# Mutating a nanobody against a bacterial DUF507 family protein

The target is a bacterial DUF507 family protein, or possibly one domain of it.

Target sequence: MKLNKEMIDYLSKQIVVQLEEKGLIETGKEQIGVRETVSGIITNDLLVEDKLNDEVKILLEEMGDELDKKNINYRKMFQLVKQKLARERGLIL

Starting nanobody, numbered sequentially along the chain: QLQLQESGPGLVKPSETLSLTCTVSGGSSALLTNPLGWIRQPPGKGLEWIGHIAFGEITGYNPSLENRVTISVDTSKNQFSLKLSSVTAADTAVYYCARFSRRSMEVDHRGQGTLVTVSS

Predicted starting complex, target first:
């Protein structure tokens, strides 16, 4: 994750406060819930690399026997497959 | 739904290179997440595995063909290909493109097949 929890909470607060000051939303008693929702959206977006890492790990695990037959360095293959998938999906890591 | 379609010449002269393309449609990321490859069935004989490519990079070829076979992937066109060089009449067969399962390496999707005849 590229941003820590403190930074994500700060951004979430600024977004909600700015929207409320402009009259675009009213949170009242629900401000904490709205800020938590915004924080969740930011957190999920920033987890894209972690999710990709998990996917690549599973793919290489499933192909383990084939990779072993070719005597392929796991770390190099992991980075290669990760980069190929990121490029194909238009992800910026 | 995932679809595989072979294309290429149905007639190839001896000593030339057989070249087939498989177009993949109806599935996302299938070109890099599963092994893709080719099988063939000579007239009156059983199916013969030709080879596969995984992650666009790692190839496995039938040892009897490996000196003549190249399989490659073009993700920009959603295609993968077979090149089989120096063909003889023994290479006459119905050729199928296929997707293989990752764990078992069994064919889980296959094209309709295309007949390639090697004739002088």
């Amino acid at each position: 994750m590229k941003l820590n929890k403190e930074m994500i909470d700060y951004l979430s607060k600024q977004i909600v406060v700015q929207l409320e000051e402009k009259g675009l939303i009213e949170t009242g008693k629900e401000q904490i819930g709205v800020r938590e929702t915004v924080s969740g959206i930011i957190t999920n977006d920033l987890l894209v690399e972690d999710k990709l890492n998990d996917e690549v790990k599973i793919l290489l695990e499933e192909m383990g026997d084939e990779l072993d037959k070719k005597n392929i360095n796991y770390r190099k293959m992991f980075q290669l497959v990760k980069q190929k998938l990121a490029r194909e999906r238009g992800l910026i890591l | 739904q995932l679809q595989l379609q072979e294309s290429g010449p149905g007639l190839v002269k001896p000593s030339e290179t057989l070249s087939l393309t498989c177009t993949v449609s109806g599935g996302s990321s299938a070109l890099l997440t599963n092994p893709l490859g080719w099988i063939r069935q000579p007239p009156g004989k059983g199916l013969e595995w030709i080879g596969h490519i995984a992650f666009g990079e790692i190839t496995g070829y039938n040892p009897s063909l490996e000196n003549r076979v190249t399989i490659s992937v073009d993700t920009s066109k959603n295609q993968f290909s077979l090149k089989l060089s120096s063909v003889t009449a023994a290479d006459t067969a119905v050729y199928y493109c296929a997707r293989f399962s990752r764990r078992s390496m069994e064919v889980d999707h296959r094209g309709q097949g295309t007949l390639v005849t090697v004739s002088s």

Every structure and binding outcome here comes from prediction, and nothing has been measured.

## R102K

Arg102, in the nanobody's CDR3 loop, lies against the target's Leu59, Glu62 and Met63 and forms a salt bridge with Glu62. With lysine in its place, the variant is predicted to bind worse than the starting design, which remains the template, the best design so far.

The variant has no reliable pose from which to read contacts. Lysine keeps the positive charge, so arginine's longer reach or its flat guanidinium group probably matters too.

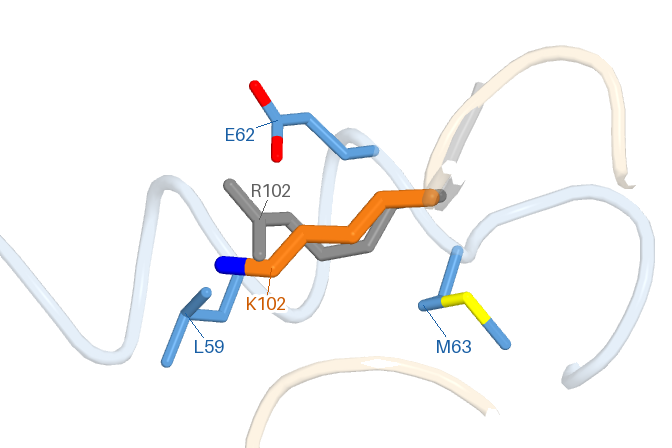
R102K laid onto the template's pose, with the old side chain in gray, the new one in orange and the target's Leu59, Glu62 and Met63 in blue. Each close-up shows one of several predicted models, with close polar atoms joined by dashes; the text goes by what most predictions agree on, which may be fewer bonds.

## F55E

In CDR2, Phe55 sits among the target's Leu59, Leu60, Met63 and Val81. Changing it to glutamate gives a variant predicted to bind worse. Where the glutamate ends up is uncertain, but these helical residues form a hydrophobic patch, and burying a negative charge there is likely to be costly.

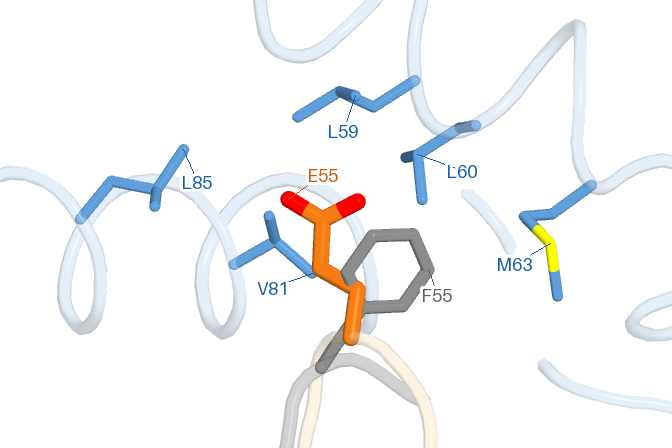
F55E overlaid on the template's pose, with target residues Leu59, Leu60, Met63, Val81 and Leu85.

## S101N

This mutation puts asparagine at Ser101, a CDR3 residue with no consistent target contact. Predicted binding is about the same, and the template keeps its serine. The variant's pose is uncertain, though a swap between small polar residues away from the target would plausibly matter little.

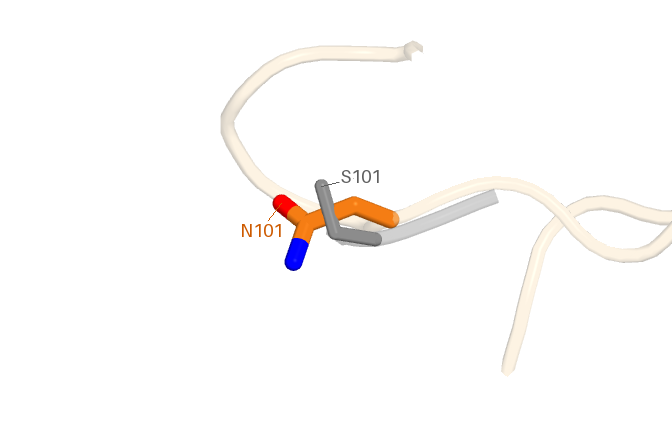
S101N, with no target residue near enough to be drawn.

## R102M

Methionine replaces the nanobody's Arg102, which pairs with the target's Glu62 and touches Leu59 and Met63. The variant is predicted to bind worse, and no clear pose emerges. Methionine is long and flexible but cannot form a salt bridge. Together with the lysine result, this suggests that the site favors both the charge and the shape of arginine.

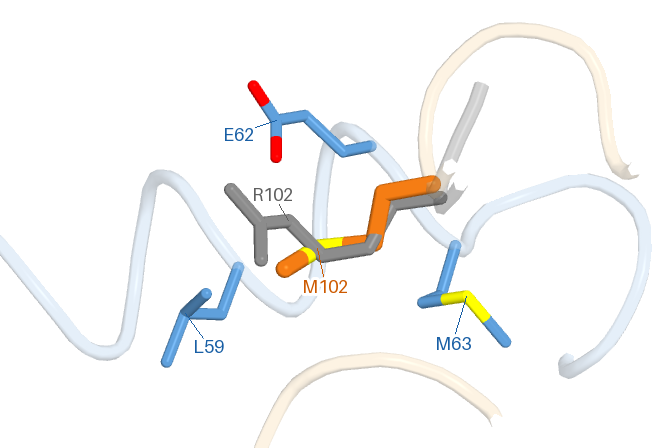
R102M placed on the template's pose beside the target's Leu59, Glu62 and Met63.

## L32D and R103Y

Leu32 in CDR1, which rests on the target's Lys84, Leu85 and Glu88, becomes aspartate. Arg103 in CDR3, a salt-bridge partner of the target's Glu62, becomes tyrosine. The double mutant is predicted to bind worse.

Its placement on the target is unclear. Aspartate could be repelled by Glu88, and tyrosine gives up a charge pair, but this variant cannot separate those effects.

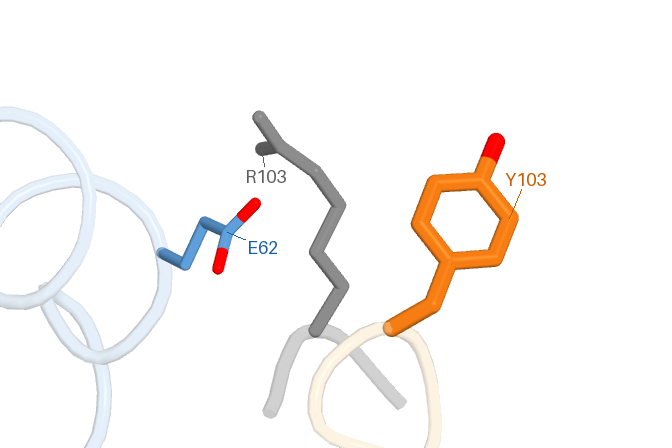
R103Y from the double mutant, laid onto the template's pose near the target's Glu62.

## S29P

Ser29 in CDR1 only grazes the target's Arg89. A proline here leaves predicted binding essentially unchanged, so it is not carried forward. Proline removes a hydroxyl and restricts the backbone, but without a dependable pose, the contacts cannot explain why this is tolerated.

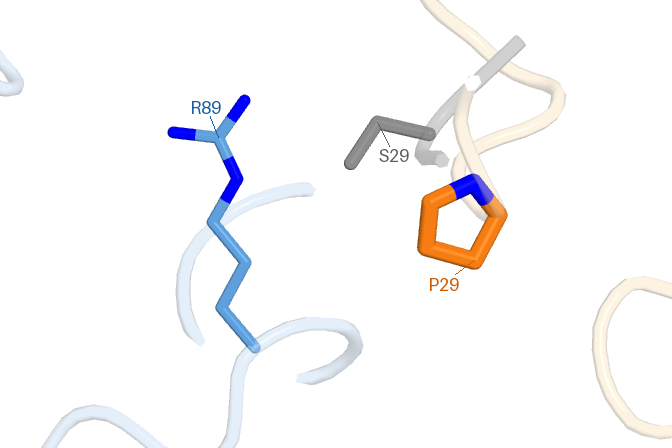
S29P superimposed on the template's pose, next to the target's Arg89.

## L32I

The nanobody's Leu32, lying against the target's Lys84, Leu85 and Glu88, changes to its isomer isoleucine. This variant is predicted to bind better and becomes the template.

Ile32 touches the same residues, and the new contacts appear elsewhere. The nanobody's Ser29 gains a hydrogen bond to the target's Glu88, and its Ile58 now meets the target's Lys70. Isoleucine branches closer to the backbone, so it may adjust how the loop sits while keeping the hydrophobic contact that aspartate could not offer.

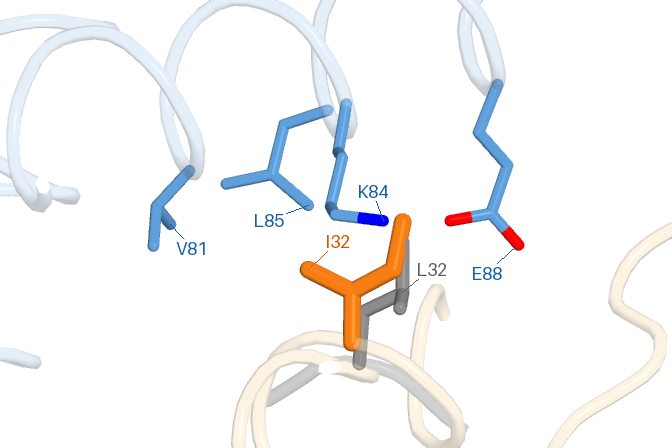
L32I with target residues Val81, Lys84, Leu85 and Glu88.

## T33I and P35I

Two CDR1 residues become isoleucine: Thr33, which touches the target's Leu59, and Pro35, which touches its Met63. The result is predicted to bind far worse than the new template.

No convincing pose is found. Although both target partners are hydrophobic, the larger side chains may crowd them, or losing proline may change the backbone's shape. Either mutation, or both, could be responsible.

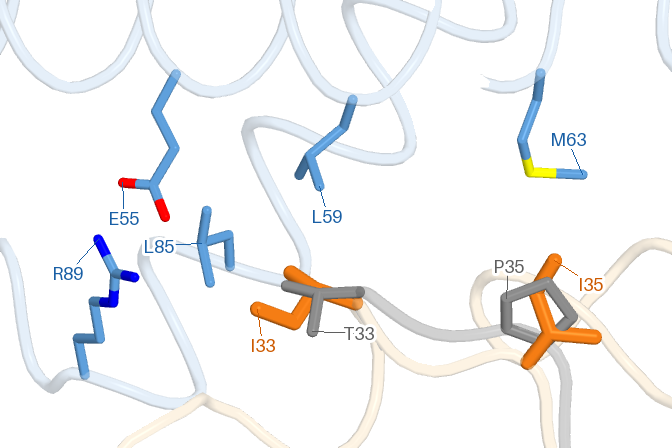
T33I and P35I with the target's Glu55, Leu59, Met63, Leu85 and Arg89.

## R103Y

Tyrosine now replaces the nanobody's Arg103 as a single mutation, at the site of a salt bridge to the target's Glu62. Predicted binding is far worse, and the pose is unresolved. With no second mutation involved, the loss belongs to this position. A neutral aromatic ring is probably a poor substitute for a positive charge facing an acidic stretch of helix.

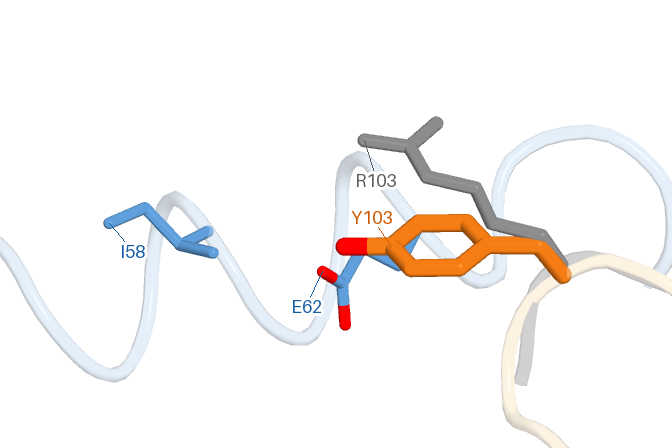
R103Y laid onto the template's pose, with the target's Ile58 and Glu62.

## T59V

Thr59 in CDR2 makes a backbone hydrogen bond to the target's Lys70. With valine, which is similar in shape, the nanobody is predicted to bind about as well, and the template stays as it is. Val59 keeps the hydrogen bond, suggesting that the threonine hydroxyl adds little to a contact made through the main chain.

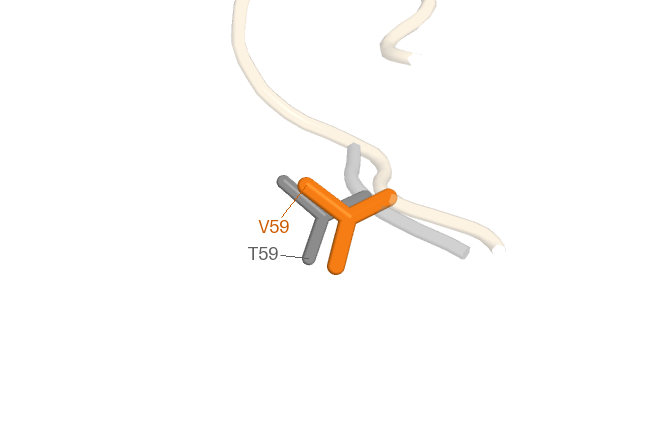
T59V, with no target residue close enough to appear.

## E57Y

Glu57 in CDR2 lies along the target's Leu80 and Lys84, forming a salt bridge with the lysine. The tyrosine variant is predicted to bind worse.

Tyr57 keeps the contact with Leu80 and reaches the target's Met77, but it leaves Lys84. The hydrogen bond from the nanobody's His52 to the target's Glu66 also disappears. The ring's new packing apparently does not repay the lost polar interactions.

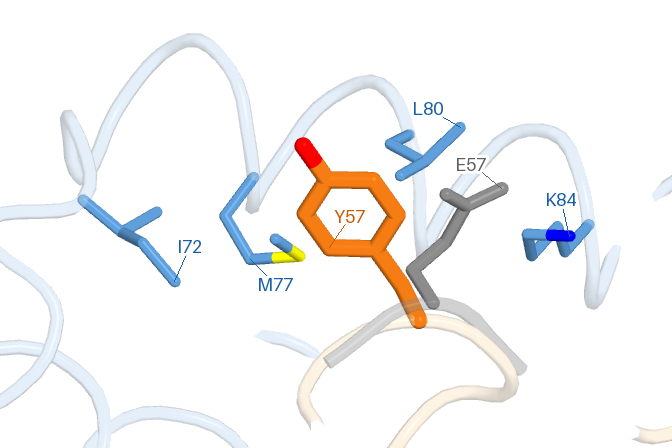
E57Y among target residues Ile72, Met77, Leu80 and Lys84.

## G60L

Gly60 in CDR2 makes only glancing contact with the target's Lys70. When it becomes leucine, the nanobody is predicted to bind far worse. There is no trustworthy pose, so the contacts leave this unexplained. Leucine's branched shape may fit poorly in this template, which need not hold for other side chains.

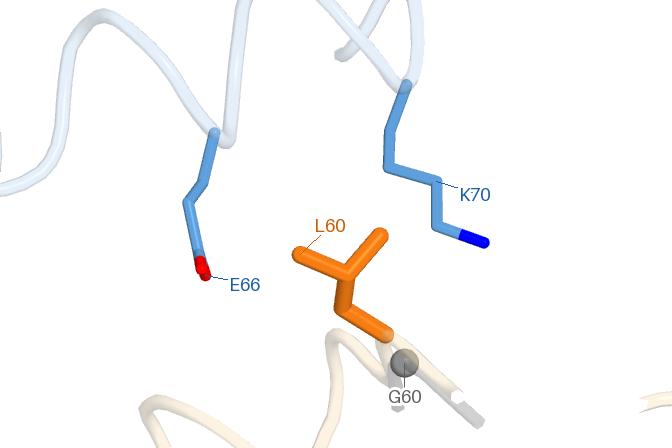
G60L beside the target's Glu66 and Lys70.

## A54L

Leucine goes in at Ala54, a CDR2 residue that just brushes the target's Met63. Predicted binding is better, and A54L joins L32I in the template.

Leu54 settles against the target's Met63 and Glu66. The nanobody's Phe55 also gains contact with the target's Leu67, and its Met105 with Glu66, although the hydrogen bond from its His52 to Glu66 is lost. The longer side chain likely fills space that alanine leaves empty along the helix.

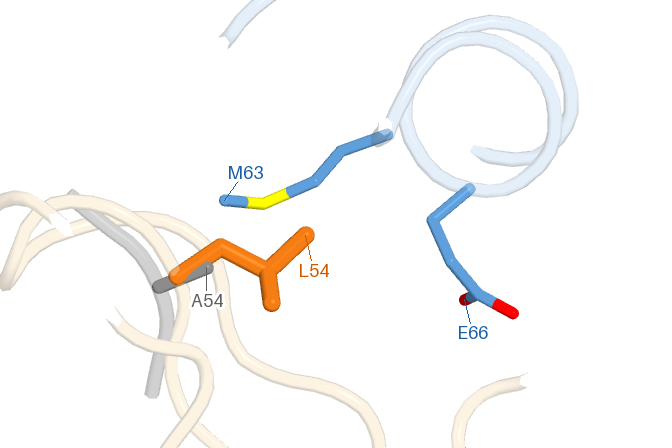
A54L with target residues Met63 and Glu66.

## L54V and R102W

The nanobody's Leu54, in contact with the target's Met63 and Glu66, shrinks to valine. Its Arg102, which spans the target's Leu59, Glu62 and Met63, becomes tryptophan. This combination is predicted to bind far worse.

The variant cannot be placed with confidence. Valine may fall short of the helix, while tryptophan adds bulk and cannot form the Glu62 salt bridge. The other substitutions for Arg102 make tryptophan a suspect, but neither mutation is tested alone.

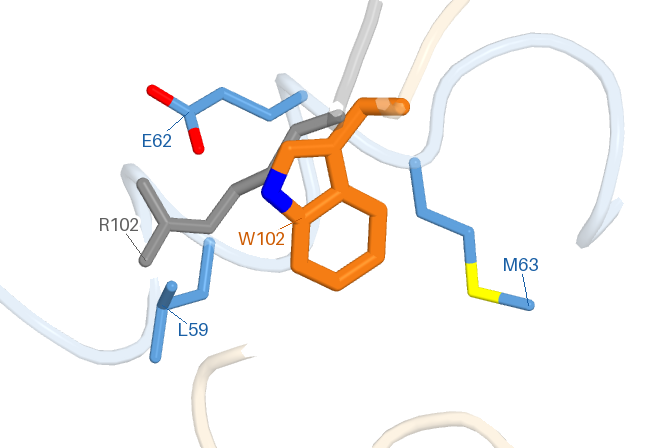
R102W from the double mutant, with the target's Leu59, Glu62 and Met63.

## F55Q

In the current template, Phe55 contacts the target's Leu59, Leu60, Met63, Leu67, Met77 and Val81. With glutamine there, predicted binding is far worse and the pose becomes uncertain. Glutamine is neutral, so charge alone is unlikely to explain the earlier glutamate result. Both mutations remove a large nonpolar ring from a nonpolar patch, which is the likelier common cause.

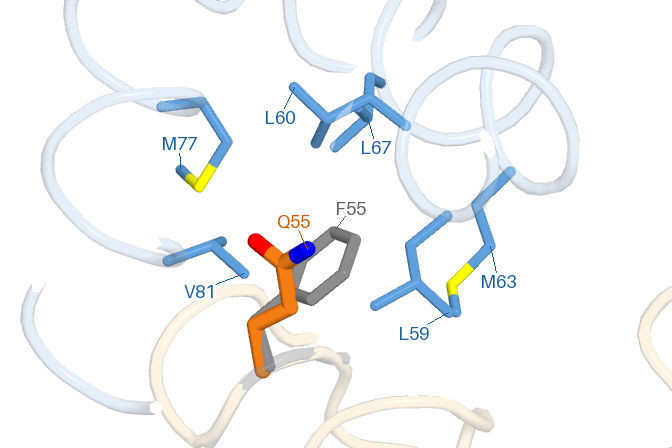
F55Q overlaid on the template's pose, with the target's Leu59, Leu60, Met63, Leu67, Met77 and Val81.

## F55N and G60Q

Asparagine replaces the nanobody's Phe55 in that same hydrophobic patch, and glutamine replaces its Gly60, at the edge of the target's Lys70. The variant is predicted to bind far worse and has no well-defined pose. Losing the ring could be enough, judging by the other polar replacements for Phe55. What G60Q contributes is unknown.

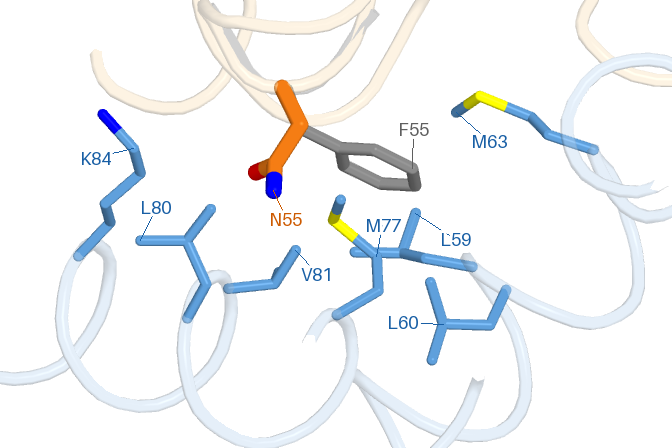
F55N from the double mutant, laid onto the template's pose among target residues including Leu59, Leu60, Met63, Met77 and Val81.

## G56V and G60F

Two CDR2 glycines acquire side chains. Gly56, with no stable target contact, becomes valine, and Gly60, which skims the target's Lys70, becomes phenylalanine. The variant is predicted to bind better, and both mutations are kept.

Val56 meets the target's Lys84, while Phe60 lies against its Glu66, Lys69 and Lys70. Elsewhere in the nanobody, His52 regains its hydrogen bond to Glu66, and Leu54 and Met105 pick up contacts with the target's Leu67 and Met63, respectively.

Lysine and glutamate carry their charges on hydrocarbon stems, which probably give the new side chains a surface to cover. Neither mutation can take the credit alone. Phenylalanine's fit also argues against a simple lack of room as the explanation for G60L. The difference could lie in side-chain shape or in the accompanying Leu54 and Val56.

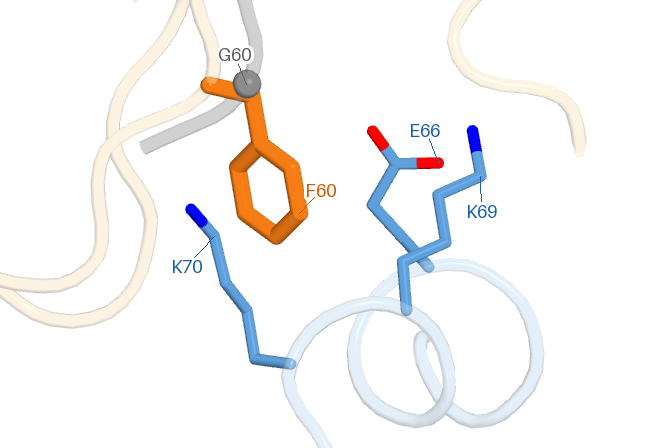
G60F from the double mutant, with the target's Glu66, Lys69 and Lys70.

## The final design: L32I, A54L, G56V and G60F

The best design in the series carries these four mutations. It is predicted to bind far better than the starting nanobody, with moderate confidence in the modelled interface.

Final sequence: QLQLQESGPGLVKPSETLSLTCTVSGGSSALITNPLGWIRQPPGKGLEWIGHILFVEITFYNPSLENRVTISVDTSKNQFSLKLSSVTAADTAVYYCARFSRRSMEVDHRGQGTLVTVSS

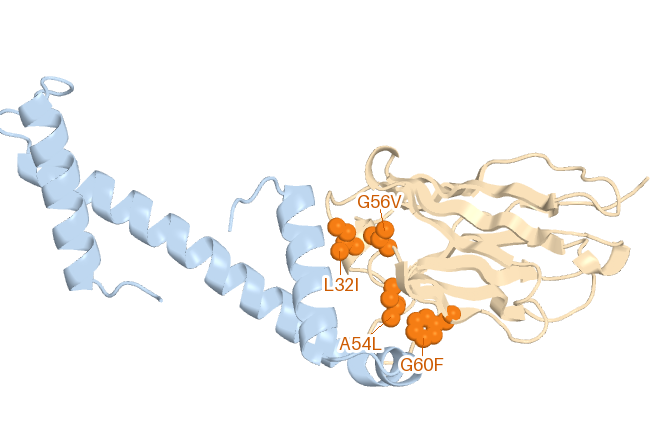
The whole final complex, with the target in pale blue, the nanobody in pale orange and the side chains that differ from the start as orange spheres.

## What this target wants from a binder

The predictions favor a hydrophobic center built on CDR2. The nanobody's Phe55 covers the target's patch around Leu59, Leu60, Met63 and Val81, and every variant with a polar replacement is predicted to bind worse. Next to it, leucine suits position 54 better than alanine does, apparently by extending the packing along the helix.

Around that center, the models favor nonpolar side chains against the target's long charged residues. In the nanobody, that means Ile32 by the target's Lys84, Leu85 and Glu88, and Val56 and Phe60 taken as a pair. Position 59 of the nanobody works through a backbone bond and accepts either threonine or valine.

Charge pairs complete the predicted interface. The nanobody's Glu57 pairs with the target's Lys84, while its Arg102 and Arg103 pair with the target's Glu62 and Glu61, respectively, in the final model. The predictions favor keeping all of them, and even lysine falls short at position 102. They argue against trading these salt bridges for aromatic rings, putting isoleucine at nanobody positions 33 and 35 together, or adding leucine alone at position 60.